Scientist: Which surface of the target does the binder cover? The target is a GIY-YIG domain-containing protein from Micrococcales, possibly just one domain of it, and the binder is a nanobody.

Target: MPFVYILRCADGSFYTGSTARDIEQRVWEHNHDDRGAAYTRRRRPVTLAWGAFDESIERVFAWEKQIQGWSRAKKMALIDGRMSELPGLSRSTGATSRREPHAP

Starting nanobody: QVQLVQSGGGLVQAGGSLRLSCAASVRLSLHTIMGWYRQAPGKQRELVADINGYGFTFYADSGKGRFTISRDNAKNTVYLQMNRLKPEDTAVYYCHAHLSSNRDNRAWGQGTQVTVSS

Predicted starting complex, target first:
């Protein structure tokens, strides 16, 4: 089942990615394996902060691209279940905003 | 049972715009996908666009760049803004909700005709 996810890294940063395979195995790879991302490898342990799945890999990839454009504040609202705040939160656009890393 | 009530549609000249609306009779989960399919005479029903309660969208190629889907969770309503309409967009548009991961658990609206004249 395709899965889009946000990981919380040890330094408090977020990492966005997707997988066509088992999400538990993918999180394990981020924590233990060379096949994880360099960003998460340097910031272990990582935990699954949020995720969604769909049978369509194309839909999941489209969703991942949309999350990659989000500000930290918007990702935090999603993770915390604060859905009513999502329309009011902007994408990262200012000099004071910090972009979170994402899968290539 | 979930009922989907559509509004909007009609006749418009090429290059024009229309906005379709679809309201659900009950509050749907954030994971429920809502959107539109369309069916032209003699053709198979095809996906146009859909959106979930988190606001994540998906667009088929035929309307990409011209159509915008949005969702108001407080009103249980989705909207399809269709701009720069072409005669090829002429079809019956059906609102759709996928109520669970089971592919057979879907709800459909009554359909609305969109006709684009040249």
């Amino acid at each position: 089942m395709p899965f889009v996810y946000i990981l919380r890294c040890a330094d408090g940063s977020f990492y966005t990615g997707s997988t066509a395979r088992d999400i538990e195995q993918r999180v394990w790879e981020h924590n233990h394996d060379d096949r994880g991302a360099a960003y998460t490898r340097r910031r272990r342990p990582v935990t699954l902060a949020w995720g969604a799945f769909d049978e369509s890999i194309e839909r999941v990839f489209a969703w991942e691209k949309q999350i990659q454009g989000w500000s930290r504040a918007k990702k935090m609202a999603l993770i915390d279940g604060r859905m009513s705040e999502l329309p009011g939160l902007s994408r990262s656009t200012g000099a004071t905003s910090r972009r979170e890393p994402h899968a290539p | 049972q979930v009922q989907l009530v559509q509004s909007g549609g009609g006749l418009v000249q090429a290059g024009g715009s229309l906005r379709l609306s679809c309201a659900a009779s009950v509050r749907l989960s954030l994971h429920t996908i809502m959107g539109w399919y369309r069916q032209a005479p003699g053709k198979q029903r095809e996906l146009v666009a859909d959106i979930n309660g988190y606001g994540f969208t998906f667009y088929a190629d035929s309307g990409k760049g011209r159509f915008t889907i949005s969702r108001d969770n407080a009103k249980n309503t989705v909207y399809l803004q269709m701009n720069r309409l072409k005669p090829e967009d002429t079809a019956v548009y059906y609102c759709h909700a996928h109520l669970s991961s089971n592919r057979d658990n879907r709800a459909w609206g009554q359909g609305t005709q969109v006709t684009v004249s040249s």

Colleague: It covers a helical face bearing the target's R59, W63, Q66 and I67, along with nearby W50, W70, L78 and M83. The nanobody meets it mainly through CDR2, helped by CDR1. Numbering runs sequentially along each chain, without an antibody scheme. All structures here are computed, and each mutation's effect is inferred from how a prediction model rates the interface, with nothing measured.

Scientist: The starting design is our reference, then. What happens with D to N at position 50 and F to I at position 56, both in CDR2?

Colleague: Predicted affinity falls sharply, and no reliable pose emerges. In the reference, the binder's D50 forms a salt bridge with the target's R59, while its F56 lies against the target's W50, W63, I67 and W70. Losing the charge or reshaping that hydrophobic contact could each be responsible.

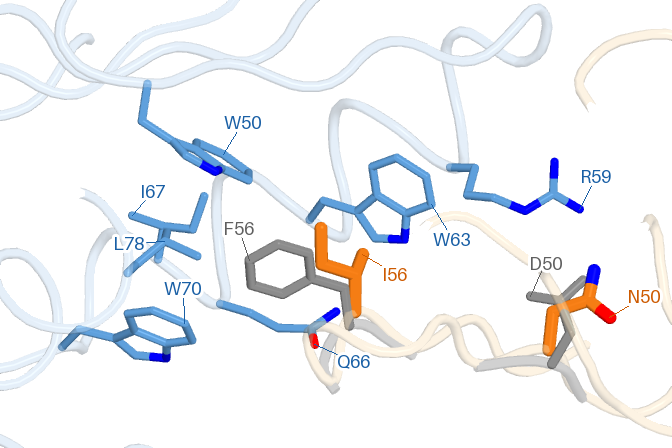
D to N at 50 and F to I at 56, overlaid on the earlier pose, with old side chains gray, new ones orange and target residues, including R59 and W63, blue. Each close-up shows one of several predicted models, with close polar atoms joined by dashes; the text goes by what most predictions agree on, which may be fewer bonds.

Scientist: And H to N at position 31, in CDR1?

Colleague: That comes out ahead in the prediction and becomes the reference. Histidine has no consistent partner, whereas asparagine rests against the target's F53, and the binder's F56 also gains contact with the target's Q66. The smaller side chain may fit better beside the target's strand.

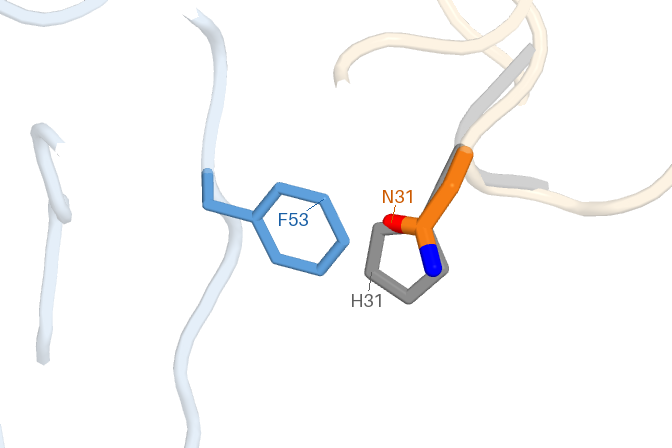
H to N at 31 beside the target's F53, with the old binder overlaid on the new pose.

Scientist: What about Y to D at position 54 with G to K at position 55?

Colleague: The pair is far inferior by the score, with no dependable pose. The binder's Y54 normally sits against the target's W50, L78 and M83, a greasy patch that probably suits aspartate poorly. Its G55 only grazes the target's Q66, but lysine could crowd the turn, so either mutation may contribute.

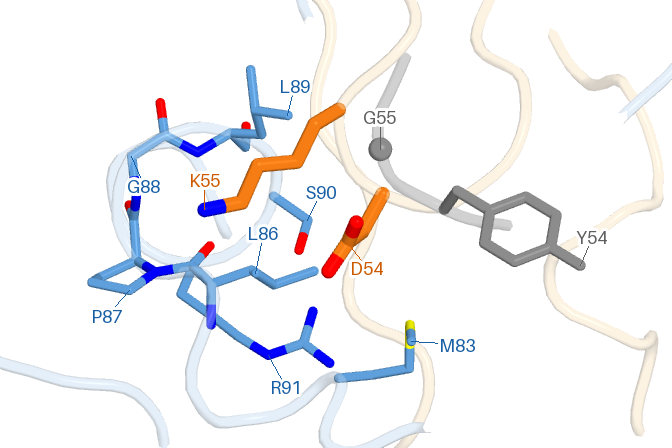
Y to D at 54 and G to K at 55, overlaid on the earlier pose near the target's M83, L86 and L89.

Scientist: Take T to Y at position 57, with N to H at position 102 in CDR3.

Colleague: These are expected to reduce affinity greatly. The binder's T57 makes two hydrogen bonds to the target's Q66, one through its backbone. Tyrosine keeps only the backbone bond and leans against Q66, while position 102 has no steady contact either way. The pose shifts, and the binder's N31, N52 and F56 lose their respective contacts with the target's F53, W63 and Q66. The ring may be too bulky here.

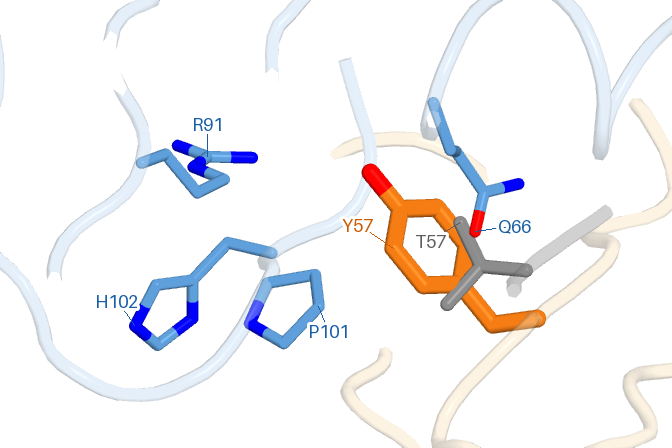
T to Y at 57, with the target's Q66 and R91.

Scientist: How does Y to F at position 54 fare alone?

Colleague: It comes out behind in the prediction, so tyrosine stays. Phenylalanine keeps the contacts with the target's W50, L78 and M83 and adds its A52. The missing hydroxyl seems to matter, though the contacts don't show why.

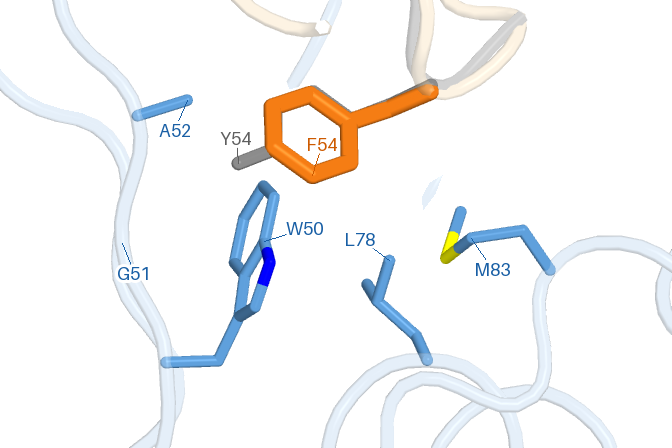
Y to F at 54, among the target's W50, A52, L78 and M83.

Scientist: What does N to F at position 52 do, together with S to M at position 101?

Colleague: Predicted affinity falls steeply, and the binder cannot be placed with confidence. In the reference its N52 lies against the target's W63, and its S101 brushes the target's M1, F53 and E55. Both replacements are larger, so crowding at either site is plausible.

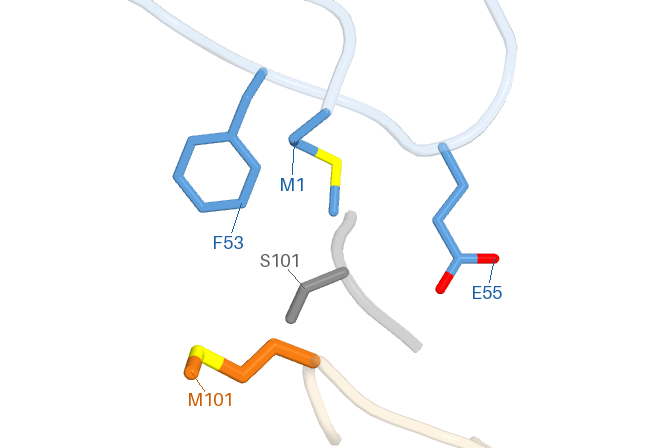
S to M at 101, overlaid on the earlier pose near the target's M1, F53 and E55.

Scientist: Consider F to A at position 56 and S to N at position 100.

Colleague: That variant lands far behind in the prediction and has no trustworthy pose. Alanine is probably too short to reach the target's W50, W63, Q66, I67 and W70 as phenylalanine does. The binder's S100 touches the target's F53 and D54, though, so its replacement may share the blame.

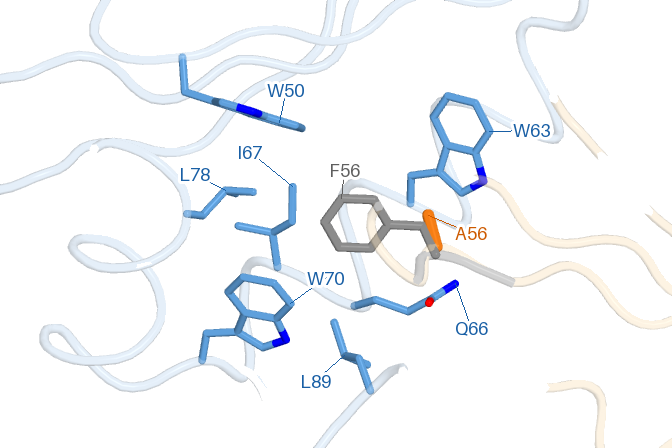
F to A at 56, overlaid on the earlier pose among the target's W50, W63, I67 and W70.

Scientist: And T to I at position 57 with S to H at position 100?

Colleague: By the score, this is far inferior. Histidine keeps serine's contacts and adds a hydrogen bond to the target's D54. Isoleucine, lacking a hydroxyl, retains only the backbone bond to the target's Q66, and the binder's F56 loses touch with Q66. Both replacements of threonine give up its side-chain bond, which suggests that bond matters, although neither comes alone.

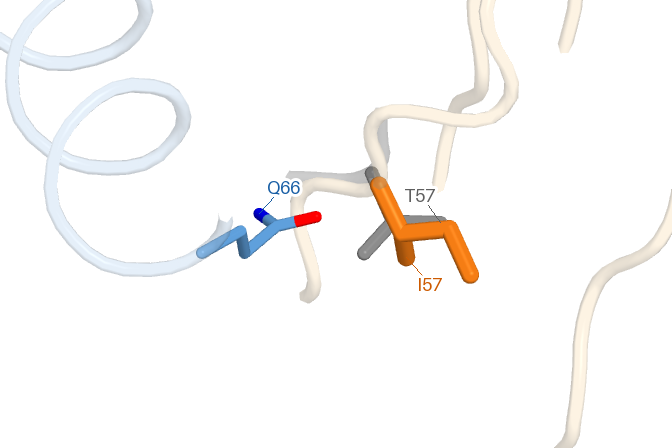
T to I at 57, beside the target's Q66.

Scientist: What follows from F to L at position 56 and H to Y at position 98?

Colleague: Predicted affinity rises, and both mutations enter the reference. Leucine touches the same target residues as phenylalanine, so an aromatic ring appears unnecessary there. In CDR3, tyrosine makes a hydrogen bond to the target's R59, where histidine has no steady partner. The binder's N31 loses contact with the target's F53. Either mutation could supply the gain.

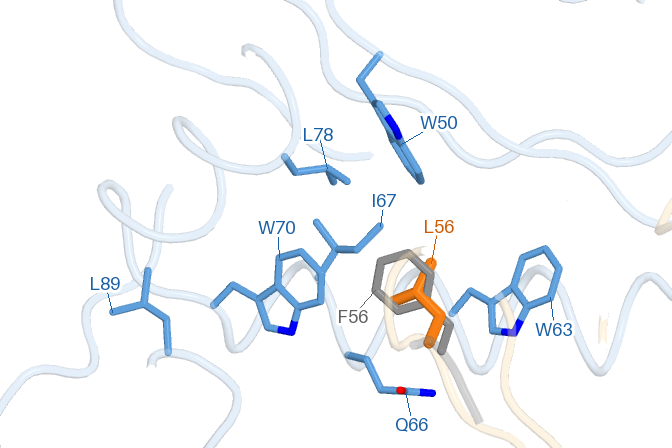
F to L at 56, among the target's W50, W63, Q66, I67 and W70.

Scientist: Suppose we take Y to N at position 98 and L to Y at position 99.

Colleague: This is superior by the score and becomes the reference. The hydrogen bond from position 98 to the target's R59 disappears, so it seems dispensable, and neither new side chain steadily touches the target. The binder's N31 regains the target's F53. An indirect effect through the shape of CDR3 is possible, but only an inference.

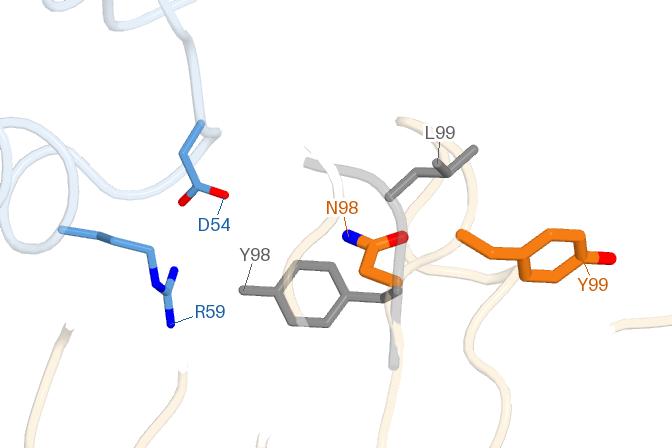
Y to N at 98 and L to Y at 99, with the target's D54 and R59.

Scientist: What about L to F at position 56 with Y to L at position 99?

Colleague: Together they are expected to reduce affinity substantially. Phenylalanine meets the same target residues as leucine, and position 99 has no lasting contact in either form. The contacts leave the drop unexplained.

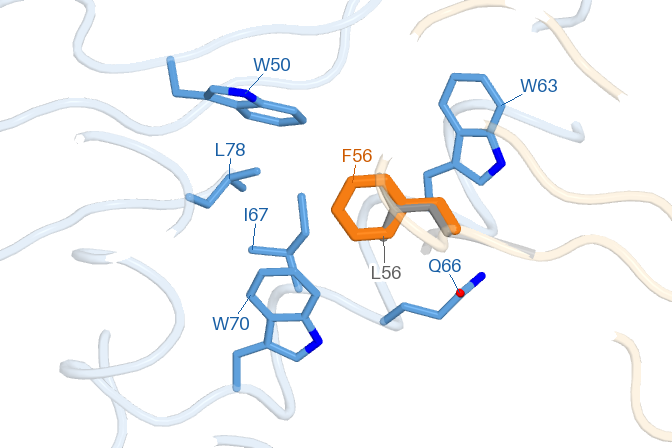
L to F at 56, with the target's W50, W63, I67 and W70.

Scientist: And L to F at position 56 with R to P at position 103?

Colleague: Here too, predicted affinity falls a long way. Position 56 keeps its partners, and neither residue at 103 steadily contacts the target. The mutation shared with the previous step hints that leucine fits better in this background, but proline could also distort CDR3.

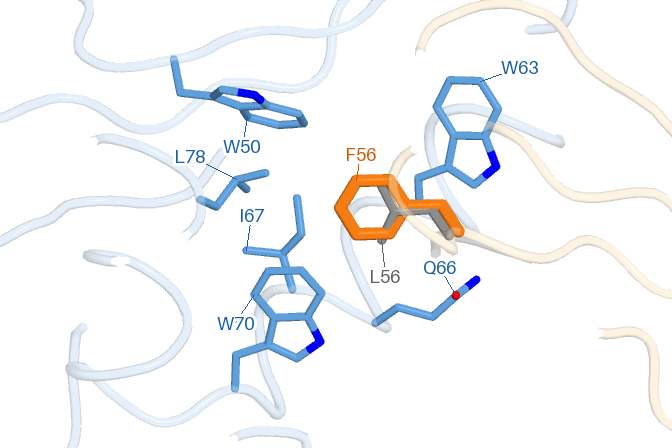
L to F at 56, with the target's W63, Q66, W70 and L78.

Scientist: How does D to W at position 50 turn out?

Colleague: It comes out far behind in the prediction, without a credible pose. Tryptophan cannot make aspartate's salt bridge to the target's R59, and it needs much more room. Since the earlier asparagine variant also lacks the charge, the salt bridge is a likely common factor.

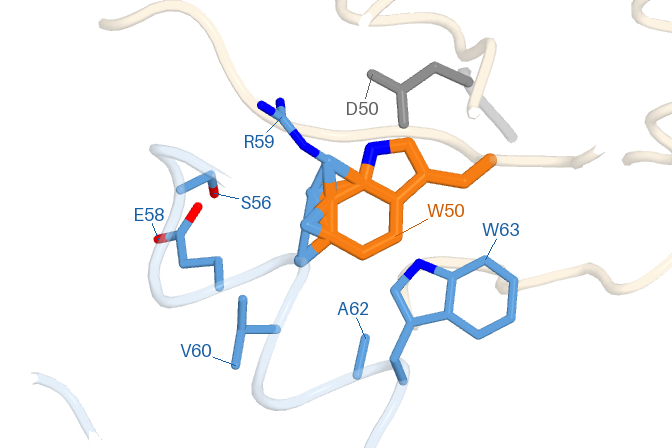
D to W at 50, near the target's E58, R59, A62 and W63.

Scientist: What of D to G at position 104, in CDR3?

Colleague: Predicted affinity is essentially unchanged, and the reference keeps aspartate. Neither residue has a regular partner on the target, which may explain the tolerance.

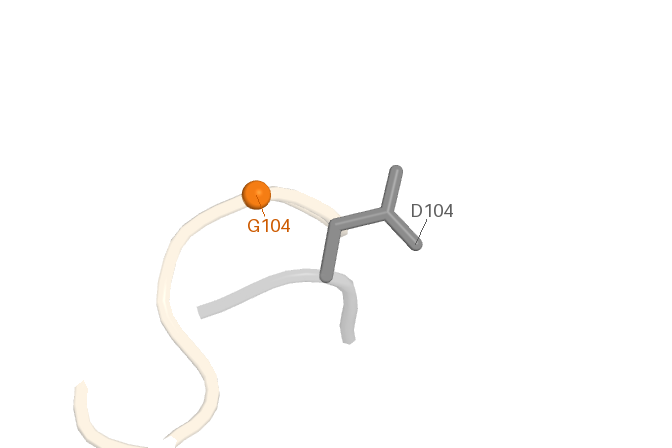
D to G at 104, with no target residue close enough to draw.

Scientist: Take L to I at position 56 with R to S at position 103.

Colleague: The variant is far inferior by the score, and its pose is uncertain. The binder's R103 has no steady contact to lose, while its L56 nestles among the target's W50, W63, Q66, I67 and W70. Isoleucine branches closer to the backbone and may fit badly. Both variants carrying it lack a reliable pose, though each has another mutation.

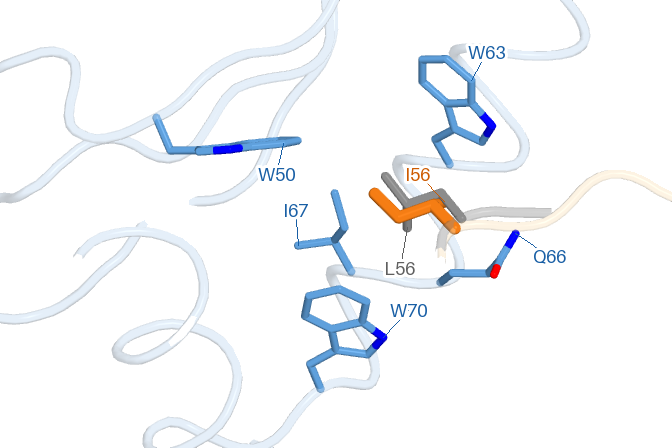
L to I at 56, with the target's W50, W63, Q66, I67 and W70.

Scientist: And Y to V at position 54?

Colleague: That is expected to reduce affinity severely. Tyrosine in this reference spans the target's W50, A52, L78 and M83, but valine reaches only the last two. The binder's N31 also loses its packing and hydrogen bond with the target's F53, and its I33 loses the target's R59. The long ring probably helps seat the neighboring loop too.

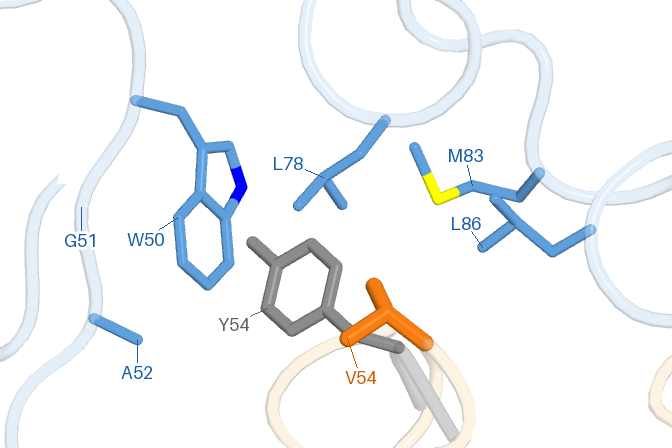
Y to V at 54, among the target's W50, A52, L78 and M83.

Scientist: Which design is best overall?

Colleague: The reference from step ten, which comes out far ahead of the start in the prediction and has a confidently modelled interface. It carries H to N at position 31, F to L at position 56, H to N at position 98 and L to Y at position 99.

Final nanobody: QVQLVQSGGGLVQAGGSLRLSCAASVRLSLNTIMGWYRQAPGKQRELVADINGYGLTFYADSGKGRFTISRDNAKNTVYLQMNRLKPEDTAVYYCHANYSSNRDNRAWGQGTQVTVSS

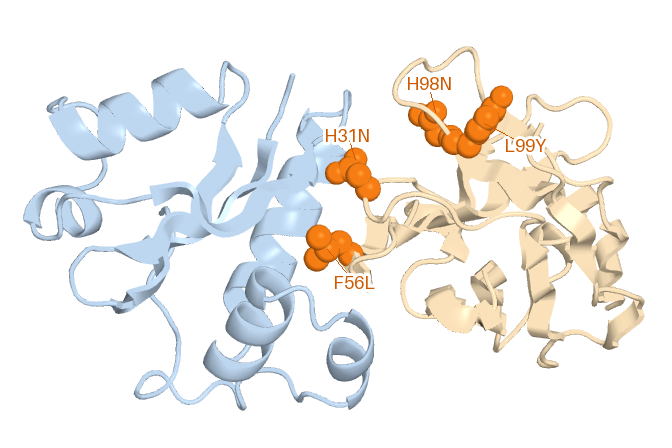
The whole final complex, with the target pale blue, the binder pale orange and side chains that differ from the start as orange spheres.

Scientist: So what does this target want from a binder?

Colleague: The predictions favor an interface carried by CDR2. That means a negative charge at 50 facing the target's R59, tyrosine at 54 across its W50, A52, L78 and M83, and threonine at 57 bonding to its Q66. Position 56 needs a hydrophobic side chain among the target's tryptophans and I67, apparently best as leucine. In CDR1, asparagine at 31 packs against the target's F53 and bonds to its backbone.

The binder's L30, I33, N52 and F58 add supporting contacts whose individual worth is untested, and its N98 and Y99 are favored as a pair without steady contact. The predictions argue against losing the charge at 50, or the ring or hydroxyl at 54. Less certainly, since those mutations come in pairs, they discourage alanine or isoleucine at 56, bulk at 52 and giving up threonine's hydroxyl at 57.